Q: The target is UPF0102 protein SAMN04515692_1176 from Actinomycetes, with this sequence: MALKDELGRRGEQVAADWLQEQGYALIDRNWRCPSGELDLVLRDGCTMVFAEVKTRSSLAFGHPFEAITAEKAARLRRLAAAWCHERGPGSVEVRIDAIAVTDAWTDRPVVEHLKGIV

The starting minibinder is: SSLLPLSQVSTPAERRAEIERRRRALKELLKNGKESEAFDREAARIILEILELAYDSPDLQKQKEKFEEVIRKGEAKDAAEALVELLS

The predicted pose of the binder on its target:
Amino acid sequence: MALKDELGRRGEQVAADWLQEQGYALIDRNWRCPSGELDLVLRDGCTMVFAEVKTRSSLAFGHPFEAITAEKAARLRRLAAAWCHERGPGSVEVRIDAIAVTDAWTDRPVVEHLKGIV
Amino acid sequence: SSLLPLSQVSTPAERRAEIERRRRALKELLKNGKESEAFDREAARIILEILELAYDSPDLQKQKEKFEEVIRKGEAKDAAEALVELLS
């Protein structure tokens, strides 16, 4: 497994644990289809939340949440719709979130949560 | 464009700047370099300098050790890709 993938999986685990501590129910993770993949799928009340996870170092130069492009936003919306079609959760509100996990392989990872990026 | 020797990096601001310069150098190497023994040595050298600048505290030791292990296995390109992403 490439180191980049290992870091990403660790960051996703940290994010999933943190979100569950915030009261989200983890529904799915690393869901794949021919057109792409979703990192985390969670439920927050009546809302199905699709969380994109980015793993970072505290020493990164720049902002943790660089702008999601219109293309990436559209792709994430299509993937969320595909997931809902396959899993049949009924009529739910859909929200796309971003999670930044800083220093995921340390004793003190920091999680930042930006709701509704699209 | 020239990297400062590590012995000349004295302030937190200089440290962050030299980390970013090395990240950019590593990104260019990945973009333009062809895999070879020379590529692996150059990537490893830049990575180790970033680790010295960035991962000098006990809090970051686990991440530093992971990169060092991958370099010791001869997988410098893999470590370079991960580090560029991690610092972006």
């Amino acid at each position: 497994m490439a180191l980049k993938d290992e870091l990403g999986r660790r960051g996703e685990q940290v994010a999933a644990d943190w979100l569950q501590e915030q009261g989200y129910a983890l529904i799915d993770r690393n869901w794949r289809c021919p057109s792409g993949e979703l990192d985390l799928v969670l439920r927050d009340g009546c809302t199905m939340v699709f969380a994109e996870v980015k793993t970072r170092s505290s020493l990164a130069f720049g902002h943790p949440f660089e702008a999601i492009t219109a293309e990436k936003a559209a792709r994430l919306r299509r993937l969320a719709a595909a997931w809902c079609h396959e899993r049949g959760p009924g009529s739910v509100e859909v929200r796309i979130d971003a999670i930044a996990v800083t220093d995921a392989w340390t004793d003190r990872p920091v999680v930042e949560h930006l709701k509704g990026i699209v | 464009s020239s990297l400062l020797p590590l012995s000349q990096v004295s302030t937190p601001a200089e440290r962050r700047a030299e980390i970013e310069r090395r990240r950019r150098a590593l990104k260019e190497l990945l973009k333009n370099g062809k895999e070879s023994e020379a590529f692996d040595r150059e990537a490893a050298r830049i990575i180790l300098e970033i680790l010295e600048l960035a991962y000098d505290s006990p809090d970051l030791q686990k991440q530093k050790e992971k990169f060092e292990e991958v370099i010791r296995k001869g997988e410098a390109k893999d470590a370079a890709e991960a580090l560029v992403e991690l610092l972006s």

A: Every structure and change in binding discussed here is a computed prediction, with nothing measured in the lab.

Q: How does the first trial, A54M/A82E, compare with the starting design, our reference?

A: It is computed to be strongly unfavorable, leaving no reliable pose. Binder A54 originally rests against target L59, and binder A82 against target L3 and K4. Larger side chains may crowd these spots, but neither swap can be blamed individually.

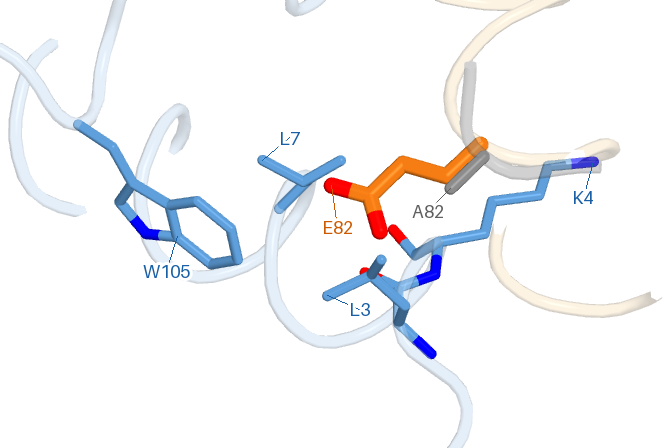
A82E is laid onto the earlier pose near target L3 and K4, with the old side chain gray, the new one orange and target residues blue. In every panel, a dashed line is a polar contact in that particular model; some don't hold up in repeat predictions, and the text doesn't count them.

Q: What about L86Y?

A: This too is computed to be very unfavorable, with no dependable placement. In the binder's fourth helix, L86 lies along target T55, R56 and S57, making a backbone-to-backbone hydrogen bond with S57. Tyrosine may be too bulky to preserve that fit.

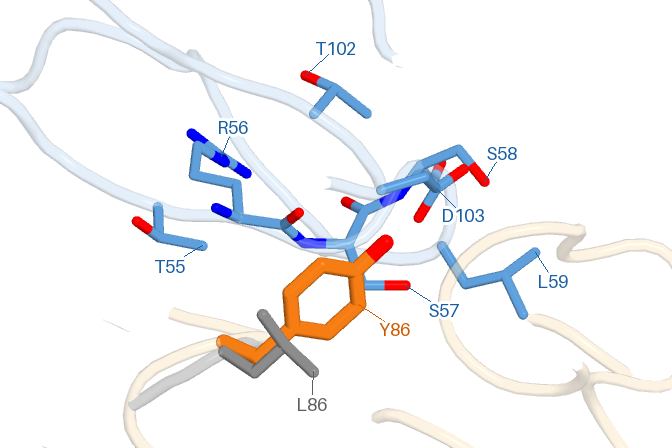
L86Y is laid onto the earlier pose beside target T55, R56 and S57.

Q: And S88F?

A: The swap is computed to be unfavorable. The binder's terminal serine only grazes target K54, R56 and A60. An aromatic ring may suit these largely polar surroundings poorly, though the variant's pose is too uncertain to tell.

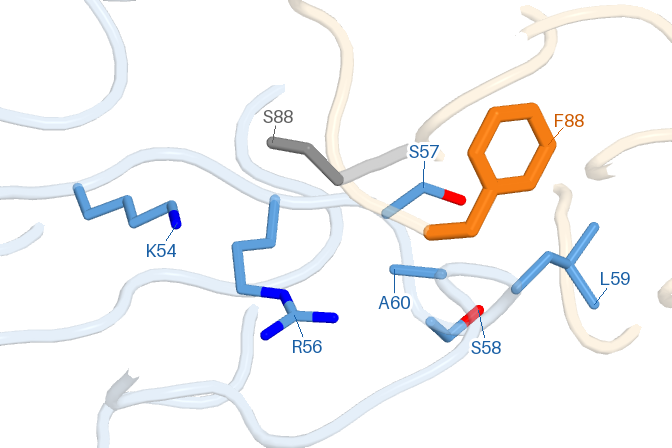
S88F is laid onto the earlier pose near target K54, R56 and A60.

Q: What does F67S do?

A: Its computed effect is sharply unfavorable, and no trustworthy complex emerges. F67, in the binder's third helix, covers target L3. A small, polar serine presumably cannot replace that hydrophobic surface.

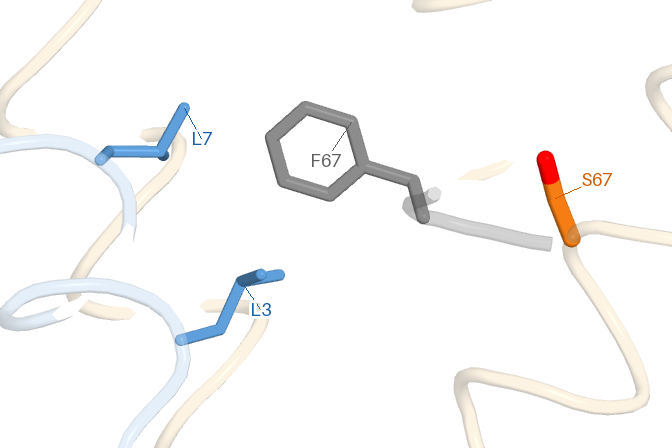
F67S is laid onto the earlier pose near target L3 and L7.

Q: How does F67L/L86G fare?

A: The pair is computed to be highly unfavorable, again without a settled pose. It shrinks the binder side chain over target L3 and removes the one along target T55 to S57. Glycine could also loosen the helix, but the swaps' effects cannot be separated.

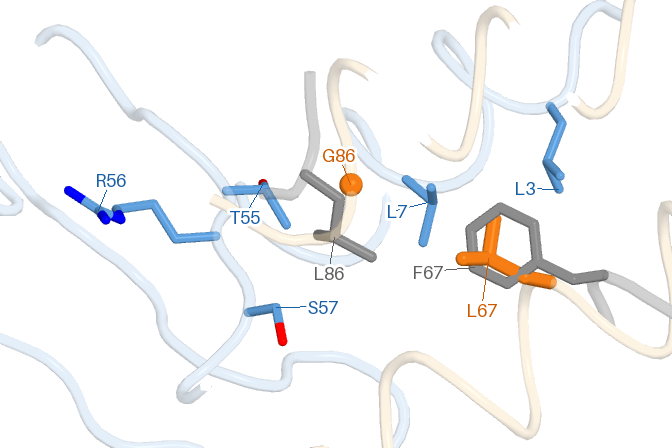
F67L/L86G is laid onto the earlier pose near target L3, T55, R56 and S57.

Q: What happens with D59E?

A: It is computed to be strongly favorable and becomes the reference. In the binder's third helix, D59 only brushed target T106. Glutamate meets target D103 and W105 and hydrogen-bonds to the D103 backbone, its extra reach apparently outweighing the nearby like charge. Binder R16 and S57 also gain contact with target L59, although binder K62 loses its salt bridge to target D107.

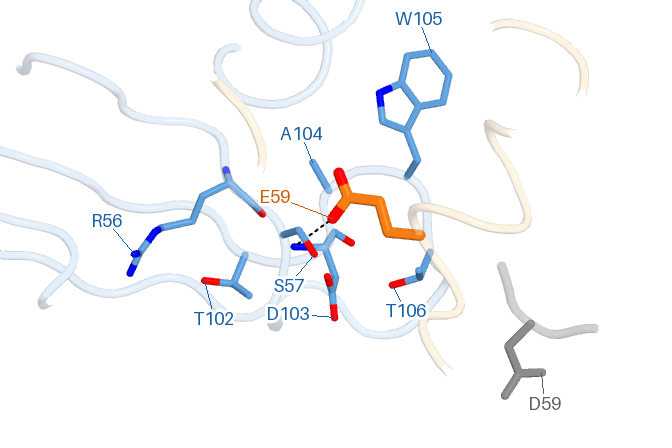
D59E is shown near target D103, W105 and T106, with the old binder laid onto the new pose.

Q: And Q63L on top of that?

A: A large favorable change is computed, so the reference now carries D59E/Q63L. Both side chains at binder position 63 touch target L7 and W105, but nonpolar leucine probably suits these hydrophobic partners better. Binder E59 also shifts a hydrogen bond from the target's D103 backbone to that of W105.

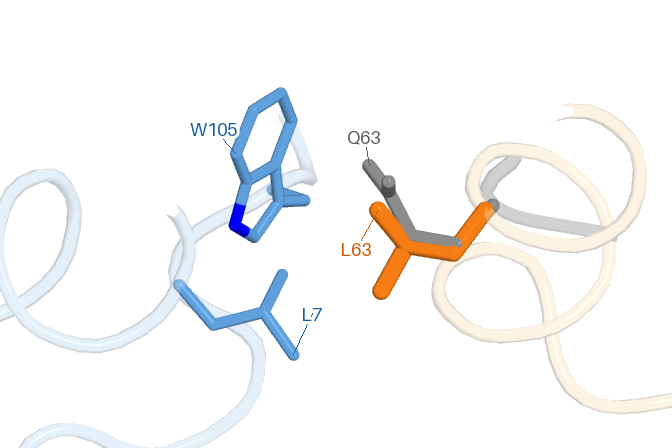
Q63L is shown beside target L7 and W105.

Q: What if E59D restores the aspartate?

A: That is computed to be roughly neutral, and E59 stays. Aspartate now also reaches target D103 and W105, and hydrogen-bonds to target S57 and the S58 backbone. Glutamate's earlier advantage thus seems to depend on its surroundings: with binder L63 present, either acid serves.

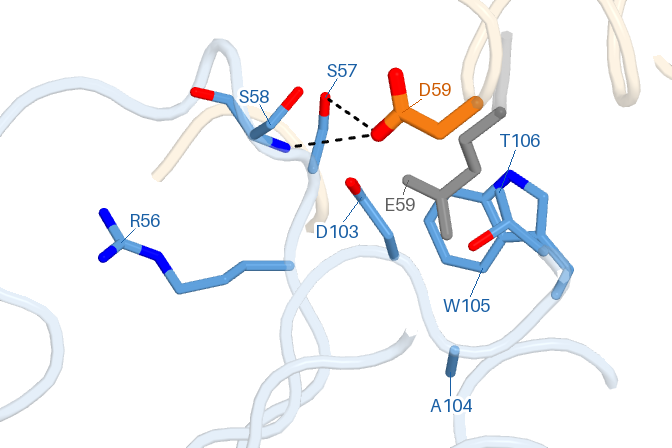
E59D is shown among target S57, S58, D103 and W105.

Q: What about reversing the charge with E59K?

A: The reversal is computed to be very unfavorable. Lysine forms a salt bridge with target D103 and touches T106, but gives up glutamate's contact with target W105 and its hydrogen bonds to the A104 and W105 backbone. Those interactions appear to matter more than pairing charges.

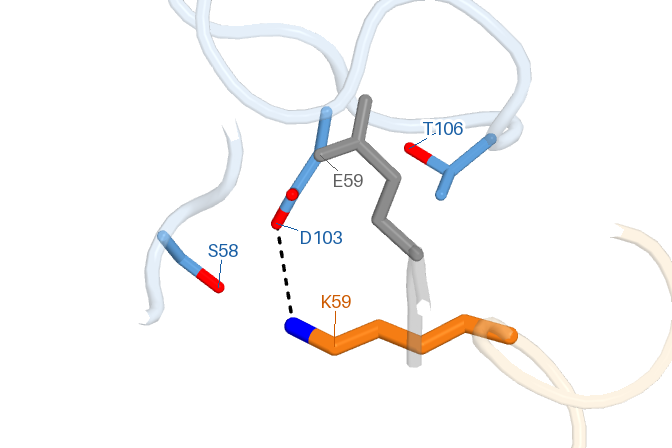
E59K is shown near target D103 and T106, with the old binder laid onto the new pose.

Q: And the uncharged E59Q?

A: It is likewise computed to be strongly unfavorable. Glutamine touches target T106 and hydrogen-bonds to D107, abandoning D103 and W105. As with lysine, binder R16 and S57 lose target L59. A carboxylate, which readily accepts hydrogen bonds from backbone, may be what seats this region.

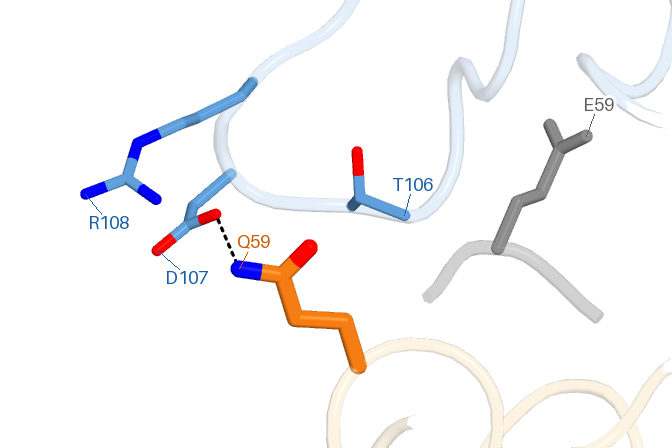
E59Q is shown near target T106 and D107, with the old binder laid onto the new pose.

Q: How does L86A do?

A: The computed outcome is heavily unfavorable, with no credible pose. Alanine could in principle keep the backbone bond to target S57, but offers little surface to target T55 and R56. Together with L86Y, this suggests the site needs something of leucine's size and shape.

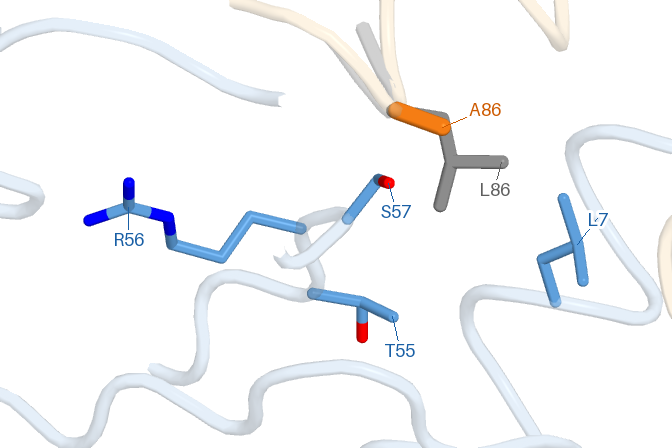
L86A is shown near target T55, R56 and S57.

Q: And next door, L87T?

A: It is computed to be markedly unfavorable, by a wide margin. Threonine still touches target L59, as leucine did, but binder R16 and S57 lose that residue while binder R16 and I19 meet target F61. A shorter, more polar side chain probably supports this hydrophobic cluster less well.

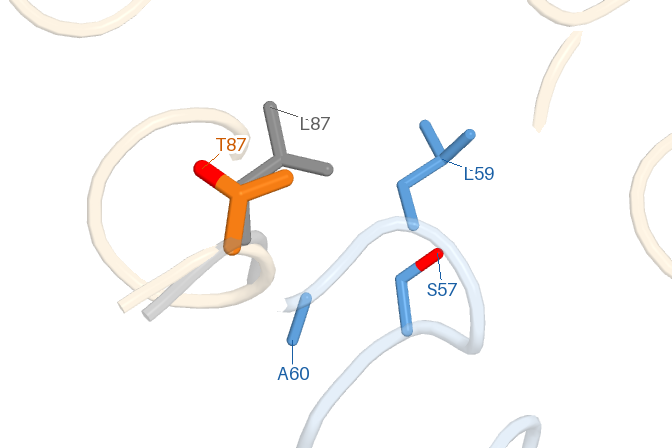
L87T is shown beside target L59.

Q: What comes of L63F/A82F?

A: Together they are computed to be unfavorable. Binder F63 keeps target W105 but loses L7, while binder F82 trades target K4 for L7 and W105, retaining L3. The rings may compete for the same patch, though neither is tested alone.

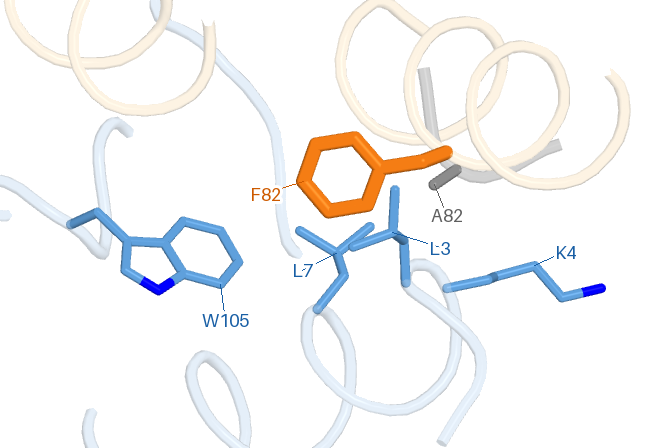
A82F is shown among target L3, K4, L7 and W105.

Q: What about R16Y?

A: A large unfavorable shift is computed. In the binder's first helix, tyrosine touches target L59 just as arginine did. However, binder S57 loses target L59 and binder E59 loses target D103, so the rigid ring may disturb the wider fit.

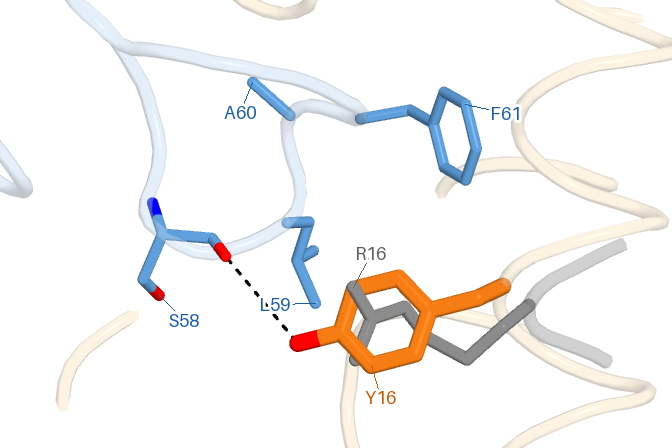
R16Y is shown near target L59 and F61.

Q: And L60Y?

A: This is computed to be unfavorable. Binder L60 only skims target S57 and L59, whereas tyrosine presses against both. Meanwhile binder R16 and S57 lose target L59, and binder L63 loses target L7. The added bulk seems to displace more useful contacts.

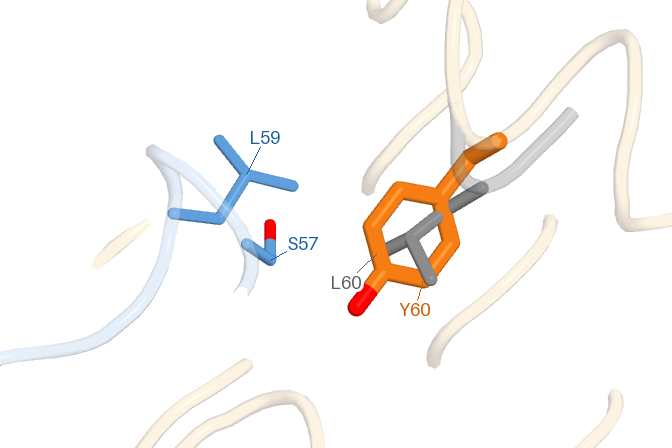
L60Y is shown beside target S57 and L59.

Q: How does E20K/S57Y turn out?

A: The pair is computed to be favorable and is carried forward. Binder K20, in the first helix, keeps target F61, and binder Y57, in a loop, keeps target L59. Binder I19 now meets both, and binder R23 joins at F61. Fuller coverage of these hydrophobic residues may outweigh binder E59's lost hydrogen bonds to the target backbone, but neither swap can be credited alone.

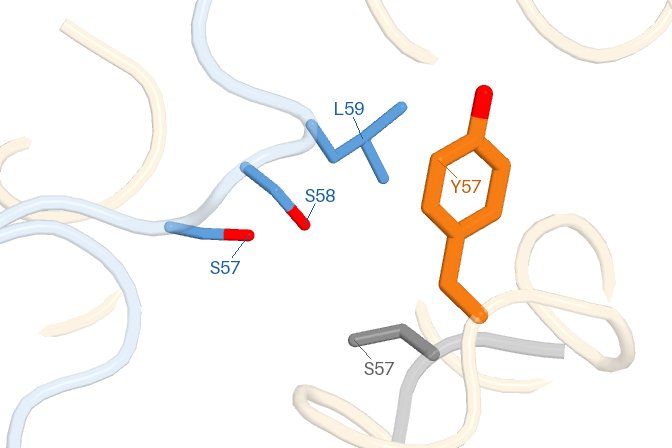
S57Y is shown near target S57, S58 and L59.

Q: Which design is best overall?

A: The one carrying E20K/S57Y/D59E/Q63L, computed to be far more favorable than the start, with a confidently predicted interface: SSLLPLSQVSTPAERRAEIKRRRRALKELLKNGKESEAFDREAARIILEILELAYDYPELQKLKEKFEEVIRKGEAKDAAEALVELLS

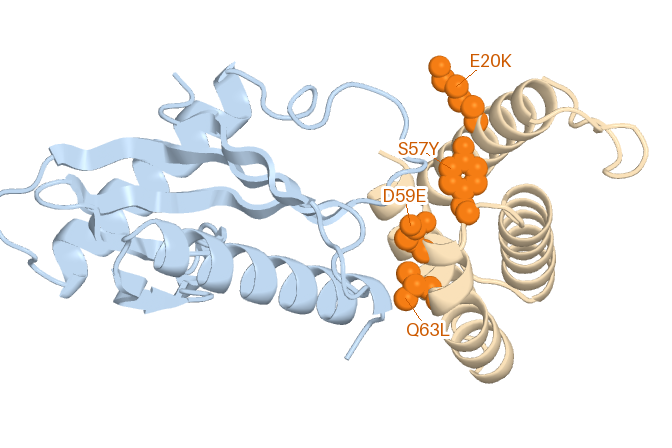
The final complex shows the target in pale blue and the binder in pale orange, with side chains that differ from the start as orange spheres.

Q: What does this target want from a binder?

A: The predictions favor hydrophobic cover for target L3, L7 and W105, supplied by binder L63, F67, V70 and A82. They favor leucine at binder 86, beside target T55 to S57, and at 87, against target L59. Binder R16, I19, K20, R23 and Y57 surround target L59 and F61, while binder K66 and E85 form salt bridges with target E6 and K54. Binder 59 does best as an acid, despite target D103 nearby.

They disfavor lysine or glutamine at binder 59, small replacements at 67, 86 or 87, and aromatic rings at 16, 60, 86 or 88. Enlarging 82 also fares poorly, though only paired swaps test it.